Client: How does a nanobody grip a site that mixes oily and aromatic side chains with acidic ones? My target is the CoiA nuclease-like domain-containing competence protein from Pseudomonas.

Target sequence: MTPDAFTHDDQPVYASDYTTNEWDALKARSLENPFAFKMGCCSSRAILKTSINGLQFFAHYSDECATAPETKWHIAGKDMVLGALNLYGVNPRMEVSGGTGKDRWKADVYFEFGDRKIAIELQRSYQHLRDFVRRQERYERYGVECYWLVRDEVAKPLSKSILRKRWIEEFNRTMPPDSFFVNLPTFFFGILNPEADVHVNVHSPRLSTSHFELLAAIFSNDLRWNGKHWSITPDTAG

Starting nanobody: QVQLQESGGGLVQAGGSLRLSCAASGNTLSGLDVGWYRQAPGKEREFVAAIFKSGRTLYADSVKGRFTISRDNAKNTVYLQMNSLKPEDTAVYYCASRDYGYWGQGTQVTVSS

Modelled complex:
């Protein structure tokens, strides 16, 4: 796991390790001491920030070094998910670990709802289809539901791998007629675009929605495989 | 400039019903996500219910089956129908829209035993 920043002594620090009170105290001290924390990519001064949704993160103090696009995406995506979950009152936690030995996992965002344990993974870098499946199966062994939000750059090779897998295994190497083919029942993924219209910022084959509505569908257990693709079923009272 | 105004609160006996209204001035609520929240004295504000642009709804476990959120786009109003009220439902109720970032001043609901 890549540290969020480093102390002047090169000790790794993680924003998620601090309570709100601890973070606010560190933030004040970091403003008074410009050498307290540094960014790993350039060793320049790091500053502590809290988003409007309560996400604690490190940022560059000056504009001389740019945060990598995948890191910006990951921070923005976690902030958006945290904001929706806070709105729904489910008490989310960041960077939660579980499992033992070779089966250890670490969820970007984790929460519990009733008897359900839920992880939201924000995948910013290339990951082969076999690893999506392996990580999903690991979560399942610990009774954790896992839902993936991915960068567009991650989704492209993933979709190609899913298409090839289904083309070989289900269609006997004949071309399928419909884009829903790029889904697997094994796991859900949606492409999150933090810069898109907030009402339509998550896309999956045959699904375009908001992260708010997607998370609500997860809570209501309405995000389901329908035999062809993942879909959100109609809301039911009661 | 959007302002949200809650109404419909009051005193009611346990088992009774109330309907809260959330009206907006200055802009429309249609096509927006709208939520109801409540805060009892000395407690943190908690989520009650939401209605999304799509028409999908979400409820806190404590009110599921008793409360119903709905939208009337012609009246630019979101409603919270509260049935089978309990003393635990006593609170100031607020509506909010994520897109506006606004909270109304709230409406008091008091449920006597």
């Amino acid at each position: 796991m890549t540290p969020d920043a480093f102390t002047h002594d090169d000790q790794p620090v993680y924003a998620s390790d601090y309570t709100t009170n601890e973070w606010d105290a560190l933030k004040a001290r970091s403003l008074e001491n410009p050498f307290a924390f540094k960014m790993g990519c350039c060793s320049s001064r790091a500053i502590l920030k809290t988003s409007i949704n309560g996400l604690q993160f490190f940022a560059h103090y000056s504009d001389e070094c740019a945060t990598a696009p995948e890191t910006k995406w990951h921070i923005a995506g976690k902030d958006m998910v945290l904001g929706a979950l806070n709105l729904y009152g489910v008490n989310p936690r960041m960077e939660v670990s579980g499992g033992t030995g070779k089966d250890r996992w670490k969820a970007d965002v984790y929460f519990e709802f009733g008897d359900r344990k839920i992880a939201i993974e924000l995948q910013r870098s290339y990951q082969h289809l076999r690893d999506f499946v392996r990580r999903q199966e690991r979560y399942e062994r610990y009774g954790v539901e896992c839902y993936w939000l991915v960068r567009d750059e991650v989704a492209k090779p993933l979709s190609k791998s899913i298409l090839r897998k289904r083309w070989i295994e289900e269609f006997n190497r004949t071309m399928p007629p419909d884009s829903f083919f790029v889904n697997l029942p094994t796991f859900f993924f949606g492409i999150l675009n933090p810069e898109a219209d907030v009402h339509v910022n998550v896309h999956s084959p045959r699904l375009s929605t908001s992260h708010f509505e997607l998370l609500a569908a997860i809570f209501s257990n309405d995000l389901r495989w329908n035999g062809k693709h993942w879909s959100i079923t109609p809301d039911t009272a009661g | 400039q959007v302002q949200l105004q809650e109404s419909g609160g009051g005193l009611v006996q346990a088992g009774g019903s109330l309907r809260l209204s959330c009206a907006a001035s200055g802009n429309t609520l249609s096509g927006l996500d709208v939520g109801w929240y409540r805060q009892a004295p000395g407690k943190e504000r908690e989520f009650v219910a939401a209605i999304f642009k799509s028409g999908r709804t979400l409820y806190a476990d404590s009110v599921k089956g008793r409360f119903t959120i709905s939208r009337d786009n012609a009246k630019n109003t979101v409603y919270l129908q509260m049935n089978s009220l309990k003393p635990e439902d006593t609170a100031v109720y607020y509506c909010a829209s994520r897109d506006y970032g606004y909270w109304g001043q709230g409406t008091q609901v008091t449920v006597s035993s």

Consultant: It has to cover nonpolar surface without stranding charged groups away from water or a partner. All the structures and binding outcomes here are computational estimates, and none has been measured. Numbering is sequential along each chain, not by an antibody scheme.

Client: The first step is R98L/D99Q, in the binder's CDR3. What happens?

Consultant: Predicted affinity rises sharply. The starting nanobody has no reliable placement, whereas now Leu98 rests against the target's Phe212, and Gln99 against its Val198, His199 and Phe212. Uncharged side chains probably suit this largely nonpolar patch, though I can't divide the credit. Both edits carry forward as the running best.

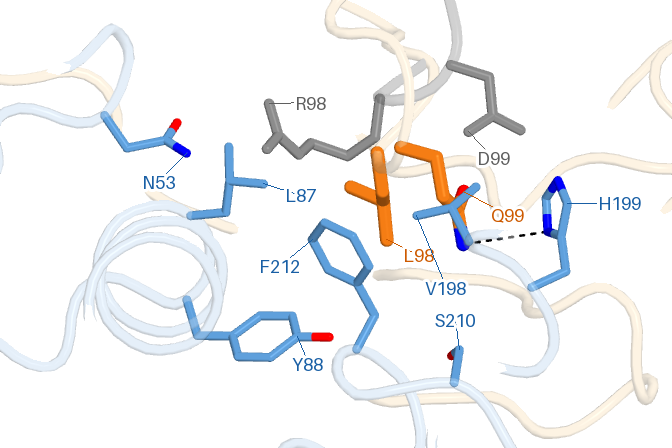
R98L/D99Q near the target's Val198, His199 and Phe212, with old side chains gray, new ones orange and target residues blue. Dashes in these pictures mark polar contacts in a single prediction; the text counts only contacts that most of the models share.

Client: What about G31D, in CDR1?

Consultant: It scores level with the running best, so Gly31 stays. Glycine and aspartate both hydrogen-bond to the target's His199 through their backbone, which may be why the added side chain makes no difference.

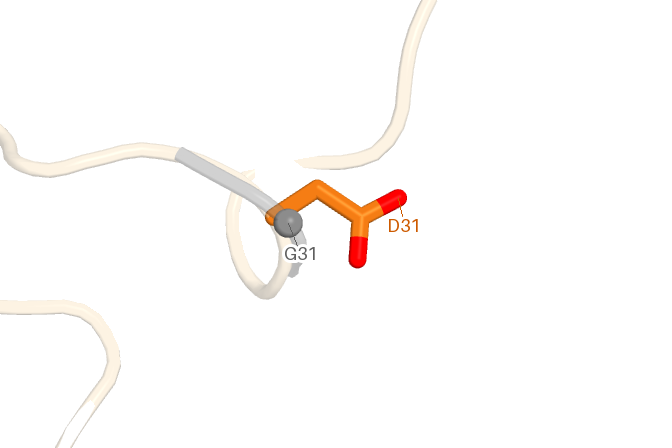
G31D, with no target residue near enough to draw.

Client: And F52N, in CDR2?

Consultant: The modelled interaction gets much weaker. The binder's Phe52 lies against Phe212, Glu213 and Ala216 on a target helix; with asparagine, the complex no longer settles convincingly. A small polar amide presumably cannot replace that broad hydrophobic ring, so Phe52 is kept.

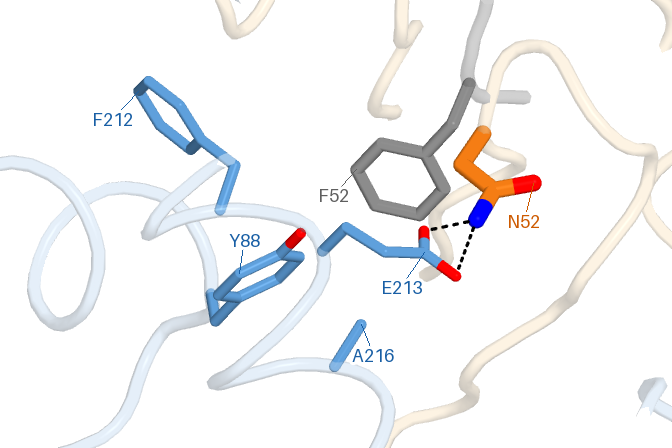
F52N beside the target's Phe212, Glu213 and Ala216.

Client: Next is L32Y/G101Q, in CDR1 and CDR3.

Consultant: That scores above the running best, and both edits are retained. The binder's Tyr32 only grazes the target's His199, as leucine did. Gln101 reaches the target's Leu87, where glycine had no lasting contact. That extra buried surface could explain the gain, but neither edit is tested alone.

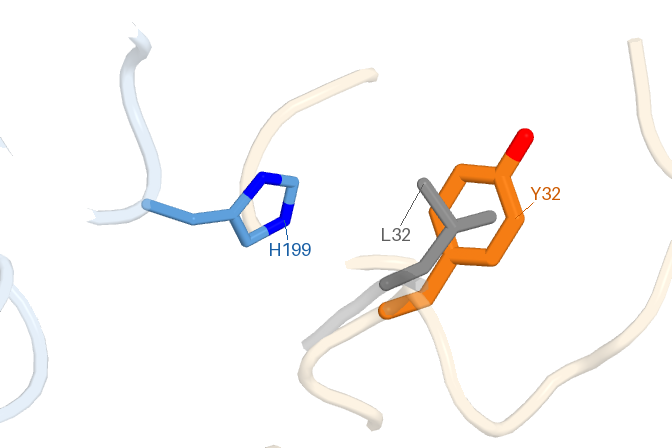
L32Y next to the target's His199.

Client: How does F52W/L58I fare, both in CDR2?

Consultant: Predicted affinity falls steeply, and the pair is discarded. Beforehand, the binder's Phe52 covers the target's Phe212, Glu213 and Ala216, while its Leu58 meets the target's Tyr88, Ala216 and Phe219. Afterwards there is no dependable binding mode. Both replacements are hydrophobic, so shape may be the trouble: tryptophan is bulkier, and isoleucine branches closer to the backbone. Either could be responsible.

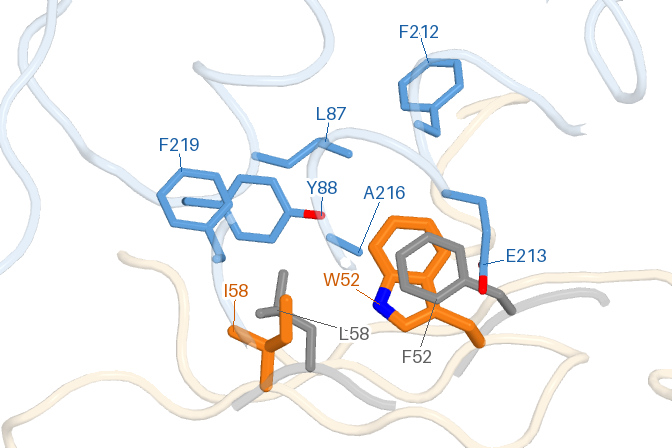
F52W/L58I among the target's Tyr88, Phe212, Ala216 and Phe219.

Client: Suppose we make G55E/L98R, in CDR2 and CDR3?

Consultant: The result scores far below the running best, which stands. Restoring arginine at binder position 98 loses the contact with the target's Phe212. Gly55 brushes the target's Asp235, but Glu55 finds no consistent partner, perhaps because like charges repel. The binder's Tyr100 gains contact with the target's Leu87, evidently without compensating.

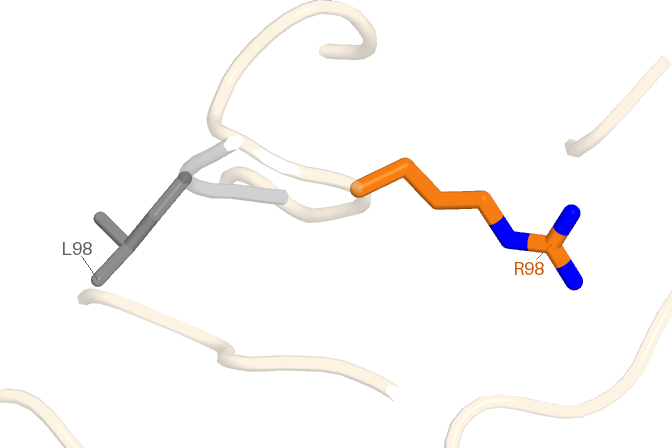
L98R, with the old binder overlaid on the new pose and no target residue close enough to show.

Client: What does T57N/Q99D do, in those same loops?

Consultant: It makes the modelled interaction weaker, so neither edit is kept. The binder's Thr57 hydrogen-bonds to the target's Asp235 through both backbone and side chain, while Asn57 merely skims it. The shorter, charged Asp99 still meets the target's Phe212 but lets go of Val198 and His199. Either loss might account for the decline.

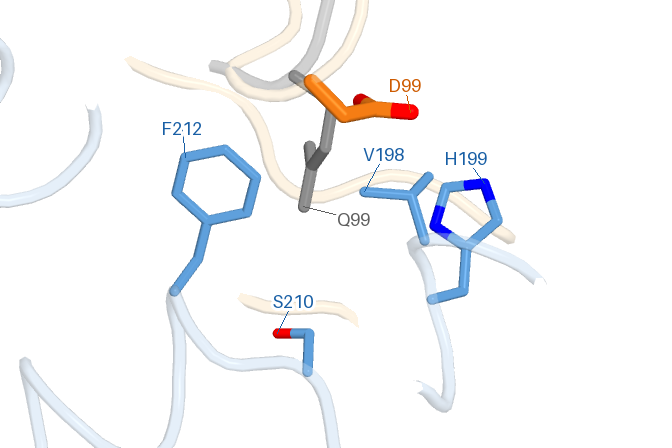
Q99D near the target's Val198, His199 and Phe212.

Client: And L58D by itself?

Consultant: Down goes predicted affinity, by a wide margin, and the placement becomes uncertain. The binder's Leu58 sits against the target's Tyr88, Ala216 and Phe219. A carboxylate there would probably shed water with no positive charge to pair with. Leucine remains.

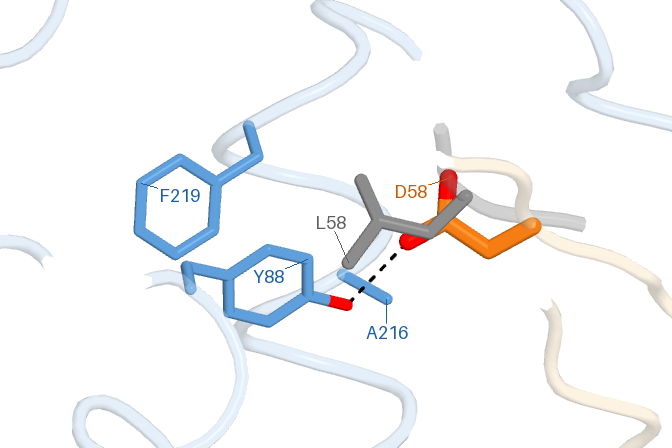
L58D facing the target's Tyr88, Ala216 and Phe219.

Client: Take L98W/Y100M, in CDR3.

Consultant: This pair scores far below the running best and is dropped. The binder's Trp98 reaches the target's Leu87 and Tyr88 as well as Phe212, but neighbouring Gln99 loses Val198 and Phe212. Met100 also gives up tyrosine's faint touch on Val198. The large indole may displace the loop, although the methionine could matter too. Extra contacts at one position need not help the whole interface.

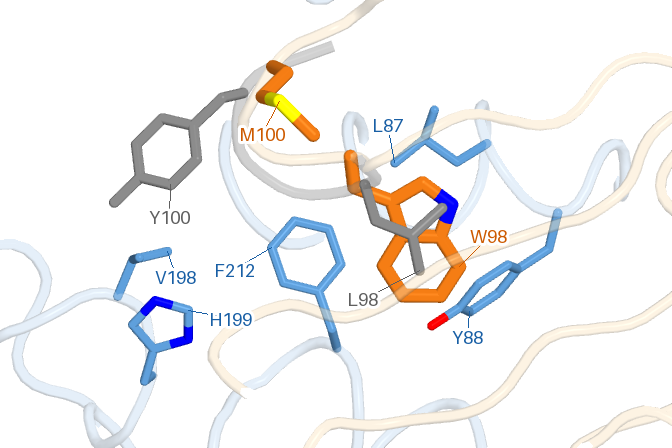
L98W/Y100M with the target's Leu87, Tyr88, Val198 and Phe212.

Client: What about S54T/L98V, in CDR2 and CDR3?

Consultant: Predicted affinity falls, leaving the running best unchanged. Locally, little seems lost: the binder's Thr54 keeps serine's hydrogen bond to the target's Glu213 and adds packing there, and Val98 still meets Phe212. Elsewhere, however, hydrogen bonds vanish from the binder's Gly31 to the target's His199, and from framework Tyr37 to the target's Leu87 backbone. The binder's Arg56 also stops resting against Glu213. These similar side chains may subtly alter how the nanobody sits.

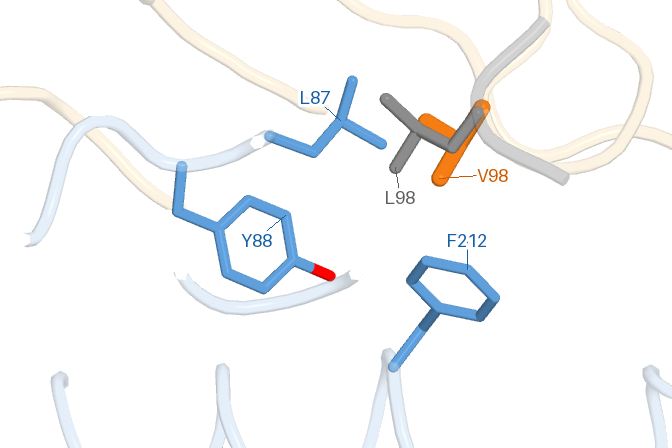
L98V beside the target's Leu87, Tyr88 and Phe212.

Client: Back in CDR1, what comes of G31N?

Consultant: The modelled interaction is essentially unchanged, and glycine stays. Asn31 keeps the backbone hydrogen bond to the target's His199, just as aspartate does, suggesting that the side chain contributes little here.

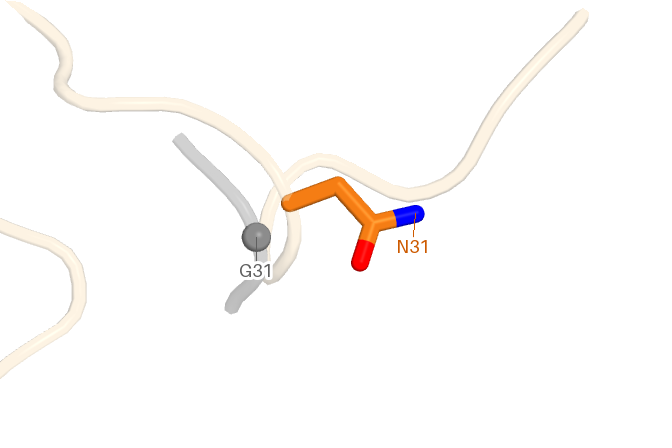
G31N, without any target residue in drawing range.

Client: Then D33K/R56L, in CDR1 and CDR2?

Consultant: Far weaker is the prediction for that interaction, with no trustworthy pose, so both edits are set aside. The binder's Arg56 forms salt bridges with the target's Glu213 and Asp222, hydrogen-bonds to its Thr233 backbone and lies against Ile232. Leucine cannot supply those polar bonds. Still, D33K reverses a charge at the fringe of the target's His199, Ser210 and Phe212, and may share the blame.

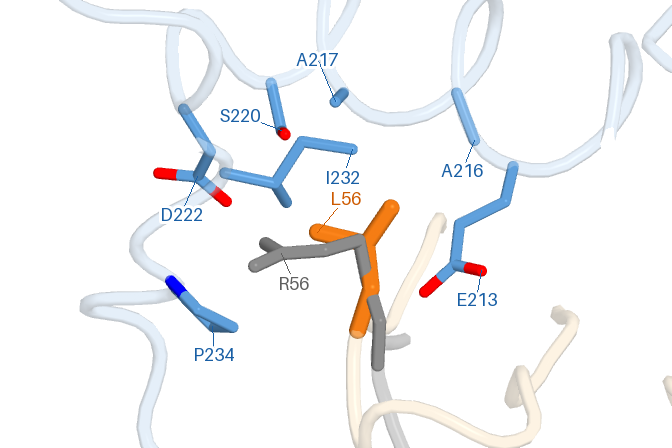
R56L near the target's Glu213, Asp222 and Ile232.

Client: How about L58Y, in CDR2?

Consultant: Predicted affinity rises greatly, making this the new running best. The binder's Tyr58 meets the same target residues as leucine: Tyr88, Ala216 and Phe219. Its broader ring plausibly fits that aromatic surface more fully. The binder's Asp33 also gains a hydrogen bond to the target's Ser210. Since this edit comes alone, the improvement belongs to it.

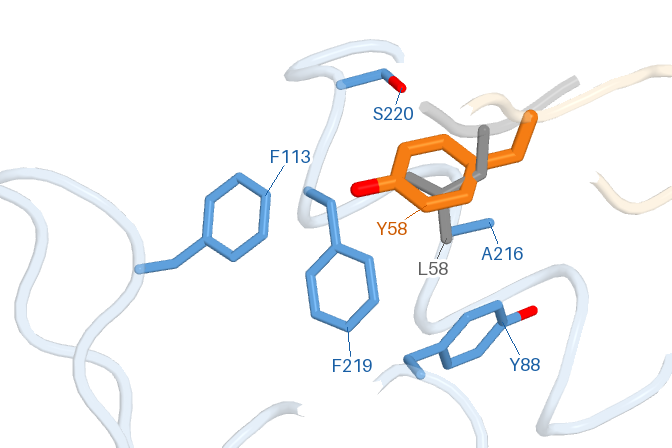
L58Y among the target's Tyr88, Phe113, Ala216 and Phe219.

Client: And R56P/Y100Q, in CDR2 and CDR3?

Consultant: It scores far below the running best and is not adopted. The binder's Pro56 keeps none of arginine's contacts, including the salt bridges, and Gln100 only grazes the target's His199, where tyrosine lay firmly. The nanobody shifts: its Asp33 and Phe52 leave the target's Ser210 and Phe212 for Tyr88, and its Tyr32 loses His199. Losing arginine is a plausible cause, though proline's rigidity and Y100Q could contribute.

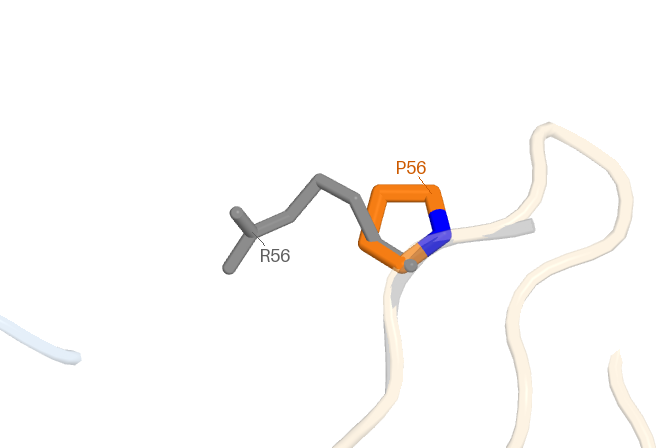
R56P, with the old binder superimposed on the new pose and no target residue near enough to appear.

Client: Which design is best overall?

Consultant: The one carrying L32Y/L58Y/R98L/D99Q/G101Q. It scores far above the start and has a confidently predicted interface.

Final nanobody: QVQLQESGGGLVQAGGSLRLSCAASGNTLSGYDVGWYRQAPGKEREFVAAIFKSGRTYYADSVKGRFTISRDNAKNTVYLQMNSLKPEDTAVYYCASLQYQYWGQGTQVTVSS

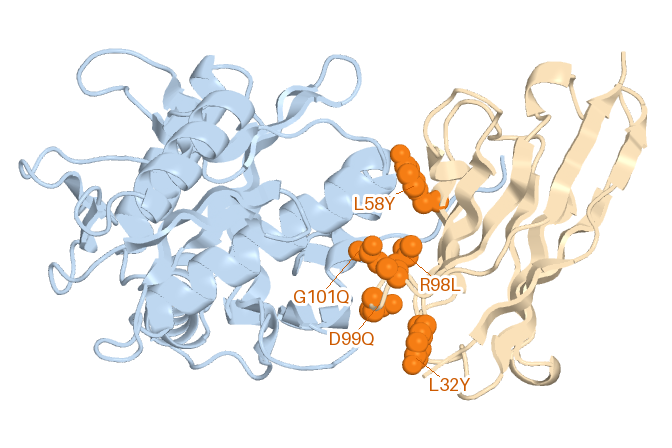
The whole final complex, with the target pale blue, the binder pale orange and side chains that differ from the start as orange spheres.

Client: So what does this target want from a binder?

Consultant: The predictions favor aromatic cover for its helices: binder Phe52 over the target's Phe212 and Ala216, and binder Tyr58 against its Tyr88 and Phe219. Those positions have the clearest evidence, from single edits. Paired edits suggest keeping binder Arg56 for the target's Glu213 and Asp222, and medium-sized, uncharged Leu98 and Gln99 around its Phe212.

Supporting contacts come from binder Asp33 and Ser54, hydrogen-bonding to the target's Ser210 and Glu213. The binder's Tyr32 and Tyr100 flank the target's His199, while its Tyr37, Phe47 and Gln101 cover the target's Leu87 and Tyr88. Binder position 31 accepts glycine, aspartate or asparagine.

The predictions disfavor a small polar residue at binder position 52 and an acid at 58. More tentatively, they argue against removing Arg56, putting charges at 98 or 99, or resizing Leu98.